# Minibinder design against a DUF4406 domain-containing protein from Veillonella

Target: MKEQKPWKPLVYVAHPFGGLIKNQKKIDRIMEKLVFNDDKHVYVSPIHNFGFAYLDGDEYQRGLDVCLELLKKCDILVICPGWENSKGCKQEVKLAIDNNIPVFLLGNWKQEVLMDNELEPYYDFMERRKIEEMECYSE

Starting binder: SKSPLAAIIEAFARKKYGKKVKVKVHDENTVTVRLEDGDTITQRKEGNAVYISNNGKIPEEDLIDYVIVLFKFIESQ

Structure prediction before any mutation:
Amino acid sequence: MKEQKPWKPLVYVAHPFGGLIKNQKKIDRIMEKLVFNDDKHVYVSPIHNFGFAYLDGDEYQRGLDVCLELLKKCDILVICPGWENSKGCKQEVKLAIDNNIPVFLLGNWKQEVLMDNELEPYYDFMERRKIEEMECYSE
Amino acid sequence: SKSPLAAIIEAFARKKYGKKVKVKVHDENTVTVRLEDGDTITQRKEGNAVYISNNGKIPEEDLIDYVIVLFKFIESQ
């Protein structure tokens, strides 16, 4: 009966896909930014986990149903720009509604989590890493 | 006086379902729309999070439209 709260909330990041490389590149960058700049949440992306399952018309819904099962286990749904015209994203939003999972737009989510984190910005981290590597070689 | 959220939801609901919808304002963040057939949709925001509850009879497209309206409201703040 009583639910165990997760150690870190599990965040499902939904993005339009359709098998398009441009969408894959967009979600790649979104996930990178989130993972590198927020250590208070665990992120999952259905495209990275199951994107290969959306490629055939007959298998599209079966692949999406697997993603929807994953979403049921998540604590938060974050939806990315373009979701309004995405068949898959709309089904994910409806499932979140039906399961009382909070829904955020990506931009609003970033505003929440980046303001609550004191993580080093990604570019500053990468620059400091580069400097540390140079100092190692100069020995 | 009416909350800005209630005003937006009422206008949207009347445009979509007609003048016979009833709108109940619970607080500045929570509004319930009751349709003529008794079905209800409750829209709630909590900070930037959107929650919607309904009795399961509302079409998916209508729920999506409410999510869009809620996000437009949140972004206008």
């Amino acid at each position: 009966m009583k639910e165990q709260k997760p150690w870190k909330p599990l965040v499902y990041v939904a993005h339009p896909f359709g098998g398009l490389i441009k969408n894959q590149k967009k979600i790649d960058r979104i996930m990178e930014k989130l993972v590198f700049n927020d250590d208070k949440h665990v992120y999952v992306s259905p495209i990275h986990n199951f994107g290969f399952a959306y490629l055939d018309g007959d298998e599209y819904q079966r692949g999406l149903d697997v993603c929807l099962e994953l979403l049921k286990k998540c604590d938060i749904l974050v939806i990315c720009p373009g979701w309004e015209n995405s068949k898959g994203c709309k089904q994910e939003v409806k499932l979140a509604i039906d399961n009382n999972i909070p829904v955020f737009l990506l931009g609003n989510w970033k505003q929440e989590v980046l303001m609550d984190n004191e993580l080093e910005p990604y570019y500053d981290f990468m620059e400091r890493r580069k400097i540390e590597e140079m100092e190692c070689y100069s020995e | 006086s009416k909350s800005p959220l209630a005003a937006i939801i009422e206008a949207f609901a009347r445009k979509k379902y007609g003048k016979k919808v009833k709108v109940k304002v619970h607080d500045e963040n929570t509004v319930t729309v009751r349709l003529e057939d008794g079905d209800t949709i409750t829209q709630r925001k909590e900070g930037n999070a959107v929650y919607i509850s309904n009795n399961g009879k509302i079409p998916e497209e209508d729920l999506i439209d409410y999510v869009i309206v809620l996000f437009k409201f949140i972004e206008s703040q």

All structures and binding outcomes here were computed from models of the interface; none was measured.

## 1. Ile68Ala

In the starting binder, the first template, Ile68 on helix 2 lay against the target's Trp83 and Glu84. The change left predicted binding about level, and the template stayed. Ala68 still reached Trp83 and binder Val67 gained target Ile97, suggesting that bulk at 68 was dispensable.

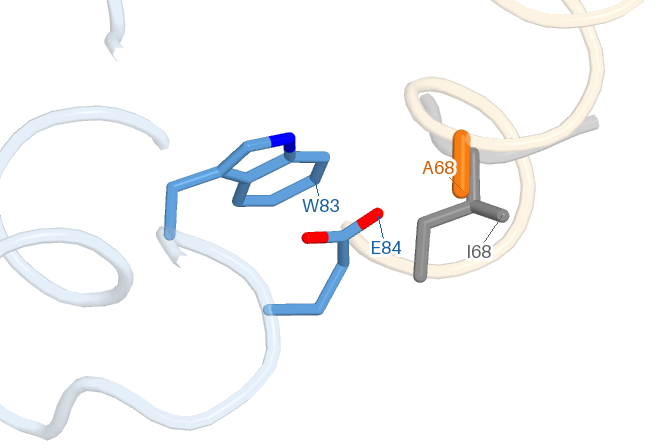
Ile68Ala beside Trp83 and Glu84, with the old side chain gray, the new one orange and target residues blue. The close-ups each come from a single predicted structure, whose polar contacts are dashed; the text goes by what most predictions agree on, which may be fewer bonds.

## 2. Lys2Arg/Asn48Asp/Tyr51Phe/Ile68Ala

The binder's loop residue Asn48 touched target Phe104 and Asn108 and hydrogen-bonded to Glu112. Tyr51, on strand 4, met Pro102, Ile68 met Trp83 and Glu84, and Lys2 had no lasting contact. This candidate was a poorer predicted binder. Phe51 added Asn100, but Asp48 lost the hydrogen bond and placed a negative charge near Glu112. Repulsion was a plausible cause, though not isolated.

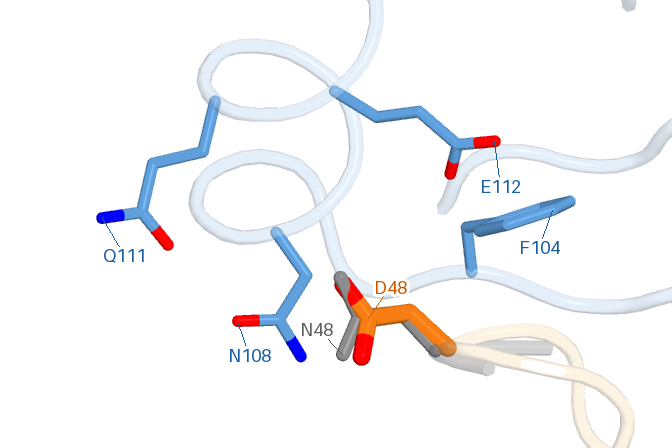
Asn48Asp with target Phe104, Asn108, Gln111 and Glu112.

## 3. Asn48Gln/Glu60Ile/Val67Ala/Phe71Tyr

Besides Asn48, this candidate altered helix 2, where Glu60 touched target Lys94, Val67 touched Trp83 and Val93, and Phe71 covered Val103, Phe104 and Leu105. The set was predicted to weaken binding sharply. The binder could not be placed reliably, leaving no contacts to apportion the blame.

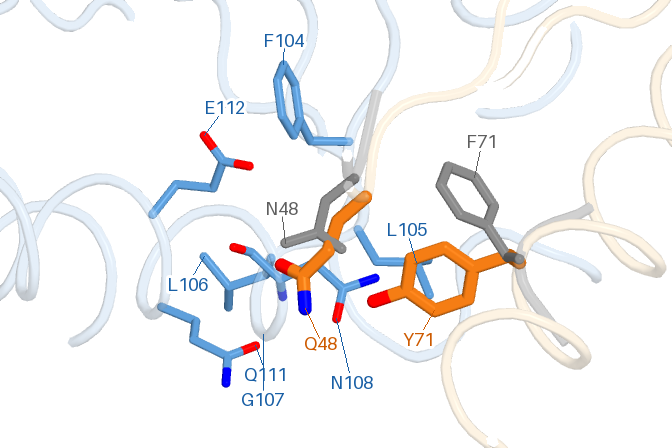
Phe71Tyr and Asn48Gln overlaid on the template's pose, near target Phe104, Leu105, Asn108 and Glu112.

## 4. Glu75Pro

Glu75, near the end of the binder's helix 2, rested on target Leu105. Proline was expected to hurt badly. No dependable complex emerged; lacking a backbone amide hydrogen, proline may have disrupted the helix's last turn.

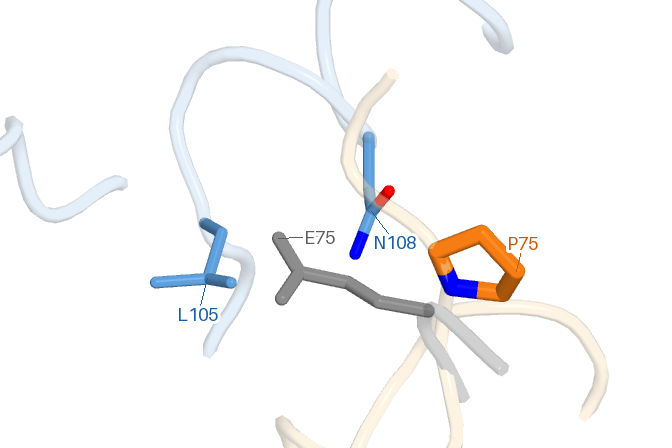
Glu75Pro overlaid on the template's pose, beside target Leu105 and Asn108.

## 5. Gly47Asn/Ala49Val/Ile52Val/Phe71Tyr

On binder strand 4, Ala49 touched target Phe104 and Ile52 touched Ile97. Phe71 covered Val103 through Leu105, while Gly47 held no contact. The candidate was far inferior by the score, and its placement was uncertain. Tyr71, shared with candidate 3, may have put a hydroxyl against a nonpolar surface, but it was never tested alone.

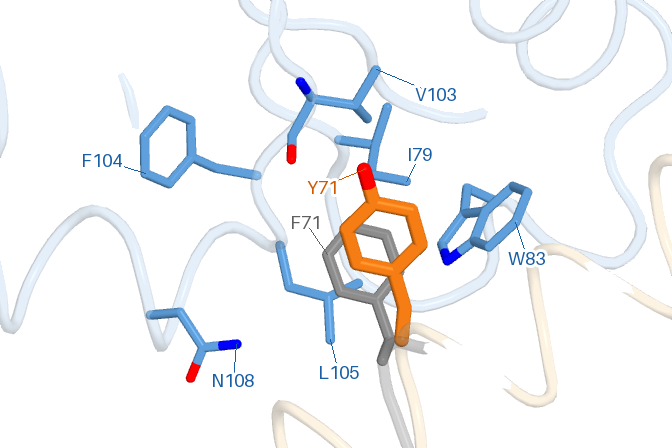
Phe71Tyr overlaid on the template's pose, among target Ile79, Trp83, Val103, Phe104 and Leu105.

## 6. Ile68Val/Phe71Leu

Both helix residues shrank: Ile68, against target Trp83 and Glu84, and Phe71, against Val103 through Leu105. The result was predicted to bind more weakly. Val68 kept only Trp83 and Leu71 only Leu105. These losses did not establish a cause, since Ala68 had shed Glu84 harmlessly and leucine's shape could have mattered more than its size.

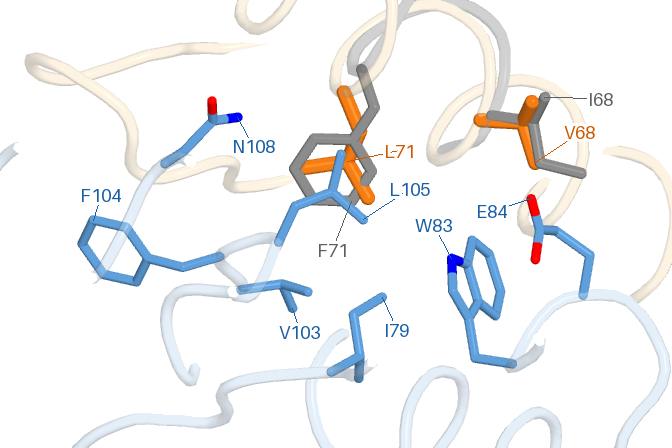
Phe71Leu and Ile68Val with target Trp83, Glu84, Val103, Phe104 and Leu105.

## 7. Glu75Phe

An aromatic ring replaced the binder's Glu75, which touched target Leu105. The change was predicted to weaken binding. Phe75 kept Leu105 and also reached Asn108, Tyr122 and Tyr123, so the contacts did not explain the decline.

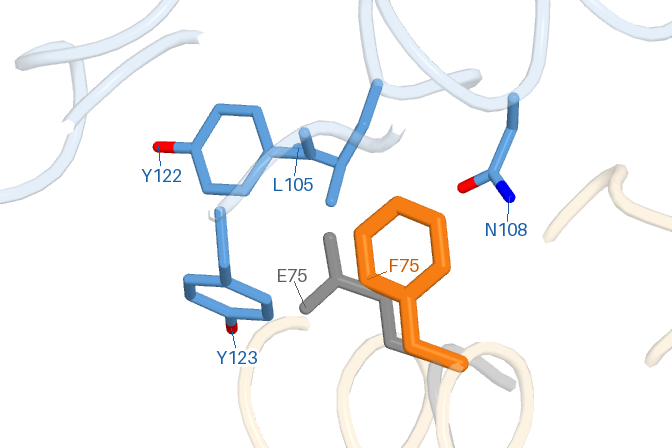
Glu75Phe with target Leu105, Asn108, Tyr122 and Tyr123.

## 8. Ala13Ser/Tyr51Phe

Binder Ala13 sat in helix 1, off the interface, and Tyr51 leaned on target Pro102. Together the changes gave a better predicted binder, which became the template. Phe51 touched Asn100 as well as Pro102, and Phe71 gained Trp83. Without its hydroxyl the ring may have settled better on this loop, although Ser13 could also have contributed.

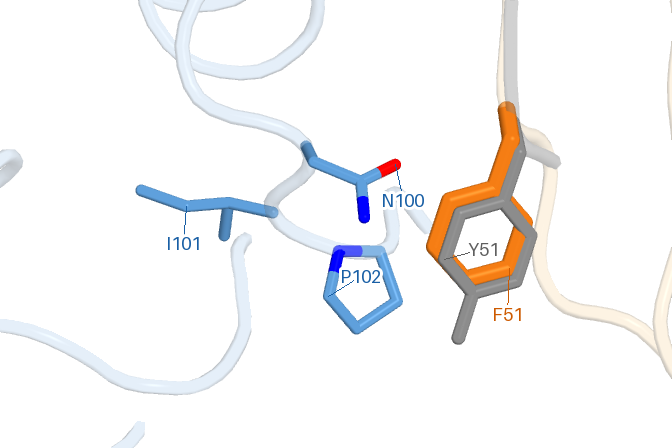
Tyr51Phe with target Asn100, Ile101 and Pro102.

## 9. Phe71Val

The binder's Phe71 now spanned target Ile79, Trp83, Val103, Phe104 and Leu105. Valine was predicted to strengthen binding, and this candidate took over as template. Val71 retained only Leu105 but made a backbone hydrogen bond to Asn108, which binder Ile74 also reached. Meanwhile binder Asn48 lost its hydrogen bond to Glu112, and Glu75 drew away from Leu105. The compact side chain probably let the helix end settle toward Asn108.

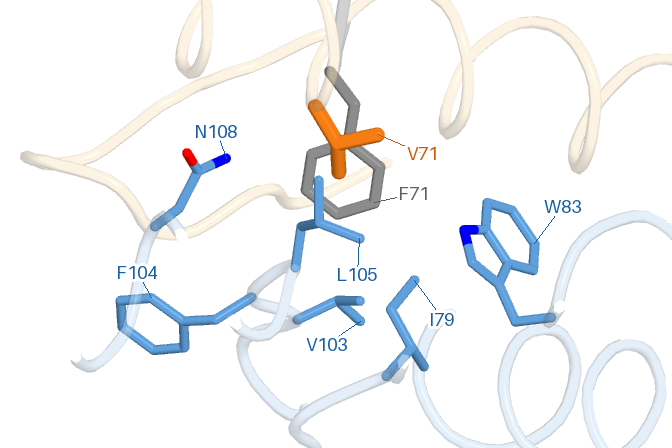
Phe71Val with target Ile79, Trp83, Val103, Phe104, Leu105 and Asn108.

## 10. Ser1Met/Asn48Asp/Ile52Val/Glu60Val

Binder Asn48 lay against target Phe104 and hydrogen-bonded to the Asn108 backbone. Ile52 met Ile97, Glu60 met Lys94, and Ser1 had no regular partner. Predicted binding was much weaker, with no trustworthy arrangement of the chains. Aspartate cannot donate asparagine's side-chain hydrogen bond, and Val60 removed a charge beside a lysine; either might have mattered.

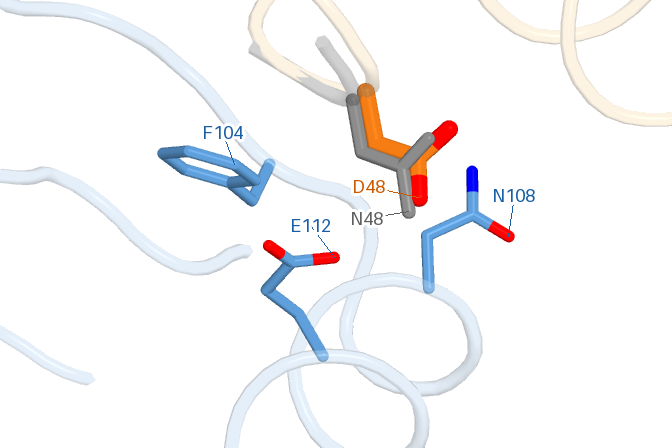
Asn48Asp with target Phe104, Asn108 and Glu112.

## 11. Glu60Trp

Glu60, early in the binder's helix 2, lay against target Lys94. Tryptophan made a much poorer predicted binder. It touched Lys90 and Lys94, while binder Ile64 lost Lys90 and Leu63 moved from Lys94 to Ile97. The large neutral ring likely sacrificed charge complementarity and disturbed its neighbors.

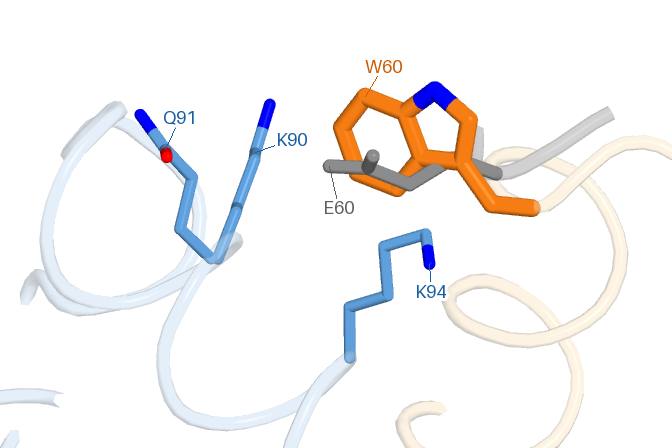
Glu60Trp with target Lys90, Gln91 and Lys94.

## 12. Ile64Val/Glu75Ala

Binder Ile64 nestled among target Trp83, Lys90 and Val93, whereas Glu75 only grazed Leu105 and Asn108. The pair was expected to hurt severely, and the model found no convincing binding mode. Shortening the well-embedded Ile64 was the likelier cause, as it could have left a gap.

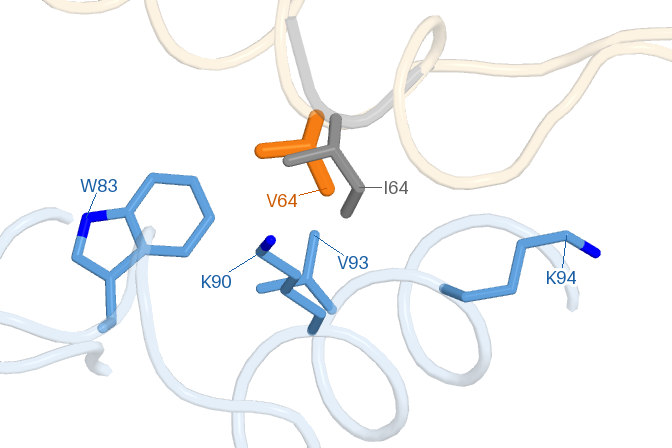
Ile64Val with target Trp83, Lys90, Val93 and Lys94.

## 13. Ile8Val/Val21Ile/Ile68Ala/Glu75Ala

Binder Ile8 and Val21 lay off the interface, Ile68 touched target Trp83 and Glu84, and Glu75 brushed Leu105 and Asn108. This candidate was predicted to bind more tightly and became the template. Ala68 kept Trp83, and Ala75 skimmed Asn108. Binder Lys72 formed a salt bridge with Glu84, while Leu63, leaving Lys94, joined Val67 on Ile97. Smaller side chains may have seated the helix better, but no change could be credited alone. Ala75's presence here strengthened the suspicion of Val64 in candidate 12.

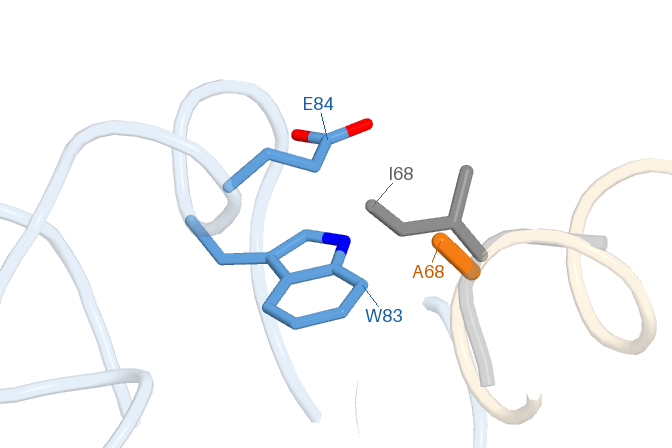
Ile68Ala with target Trp83 and Glu84.

## 14. Phe51Leu/Glu60Met/Ala68Thr/Val71Phe

Binder Phe51 touched target Asn100 and Pro102, Glu60 touched Lys94, and Ala68 touched Trp83. Val71 met Leu105 and bonded to Asn108 through its backbone. By the score, the candidate was greatly inferior. Leu51 kept the same partners, Met60 added Lys90, and Thr68 scarcely reached Trp83. Phe71 regained Val103 and Phe104 without the Asn108 bond, and binder Asn48 traded its hydrogen-bond network for a side-chain bond to Glu112. Reversing candidate 9 and neutralizing position 60 were both plausible costs.

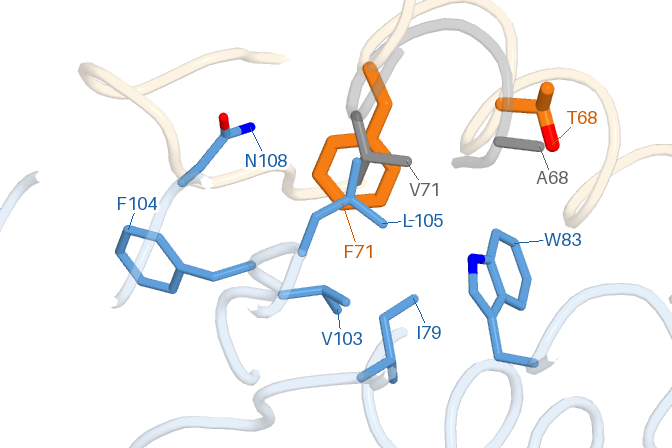
Val71Phe and Ala68Thr with target Trp83, Val103, Phe104, Leu105 and Asn108.

## 15. Ile64Met/Val67Met

On the binder helix, Ile64 touched target Trp83, Lys90 and Val93, and Val67 touched Trp83, Val93 and Ile97. Predicted binding hardly moved, so the template stood. Met64 exchanged Trp83 for Lys94, Met67 added Val103, and binder Lys72 lost its salt bridge. Flexible nonpolar chains seemed to fill this surface adequately, with gains perhaps offsetting losses.

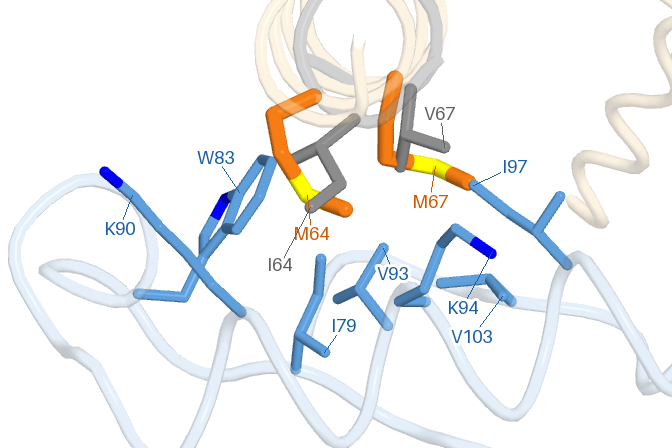
Val67Met and Ile64Met with target Trp83, Lys90, Val93, Lys94, Ile97 and Val103.

## 16. Asn48Glu

Binder Asn48 hydrogen-bonded to target Gln111 and the Asn108 backbone, and through its own backbone to Glu112. Glutamate was predicted to weaken binding. It still touched Phe104 and Asn108 but lost all those bonds. As with aspartate, an acid lacking a side-chain donor appeared ill suited to a site beside Glu112.

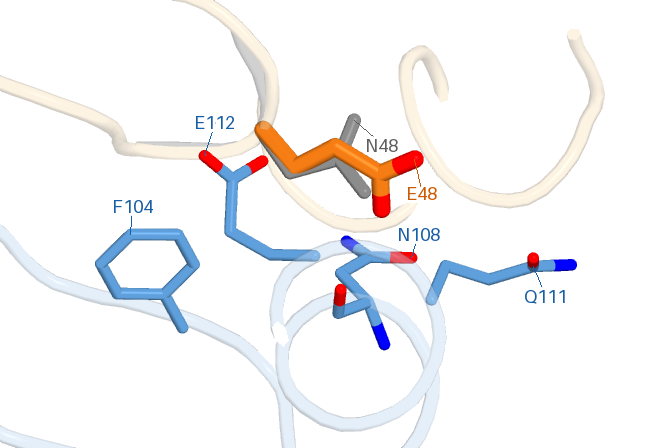
Asn48Glu with target Phe104, Asn108, Gln111 and Glu112.

## 17. Val50Leu/Glu60Asp/Ala68Phe/Ala75Val

Binder Val50 paired backbone to backbone with target Val103. Glu60 touched Lys94, Ala68 touched Trp83, and Ala75 lightly met Asn108. The candidate was a far poorer predicted binder and could not be positioned with confidence. Phe68 may have crowded Trp83, or Asp60 may have been too short, but the effects could not be separated.

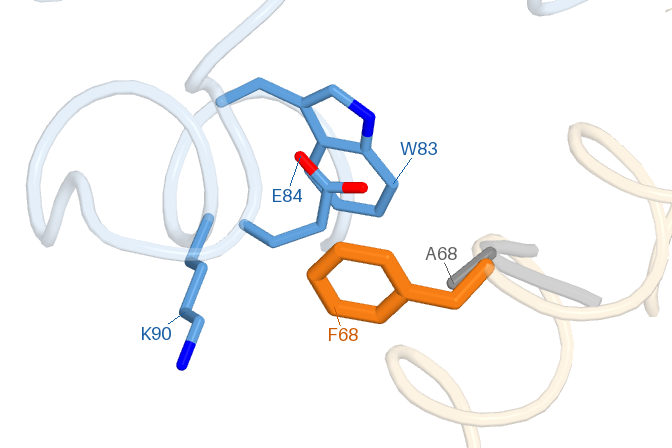
Ala68Phe overlaid on the template's pose, near target Trp83, Glu84 and Lys90.

## The final design and what the target favors

Candidate 13 was the best design: SKSPLAAVIEAFSRKKYGKKIKVKVHDENTVTVRLEDGDTITQRKEGNAVFISNNGKIPEEDLIDYVAVLVKFIASQ

It carried Ile8Val/Ala13Ser/Val21Ile/Tyr51Phe/Ile68Ala/Phe71Val/Glu75Ala and was predicted to bind far more tightly than the start, with a confidently modeled interface.

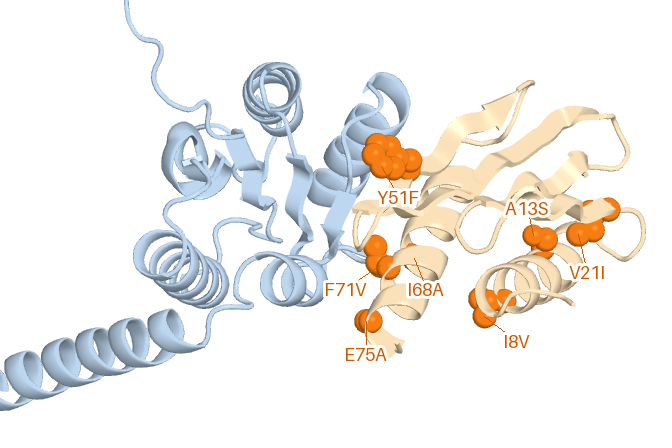
The final complex, with the target pale blue, the binder pale orange and side chains differing from the start as orange spheres.

The predictions favored a binder that laid a strand and a helix against the target. On the strand, Val50 paired with target Val103, flanked by nonpolar Ala49 on Phe104, Phe51 on Pro102 and Ile52 on Ile97. In the preceding loop, Asn48 supplied a neutral amide for hydrogen bonding around Asn108, Gln111 and Glu112.

On the helix, nonpolar Leu63, Ile64 and Val67 covered target Trp83, Val93 and Ile97, with methionine tolerated at 64 and 67 together. Charges complemented the rim: binder Glu60 lay by Lys94, Glu61 bridged to Lys90, and Lys72 bridged to Glu84. Toward the helix end the predictions favored small side chains, most clearly valine at 71, with alanine accommodated at 68 and 75.

They disfavored acids at 48, tryptophan at 60, proline or phenylalanine at 75 and, less certainly, valine at 64. Every candidate that replaced Glu60 fared much worse, though only tryptophan was tested alone. Touching more of the target was no guarantee of tighter predicted binding.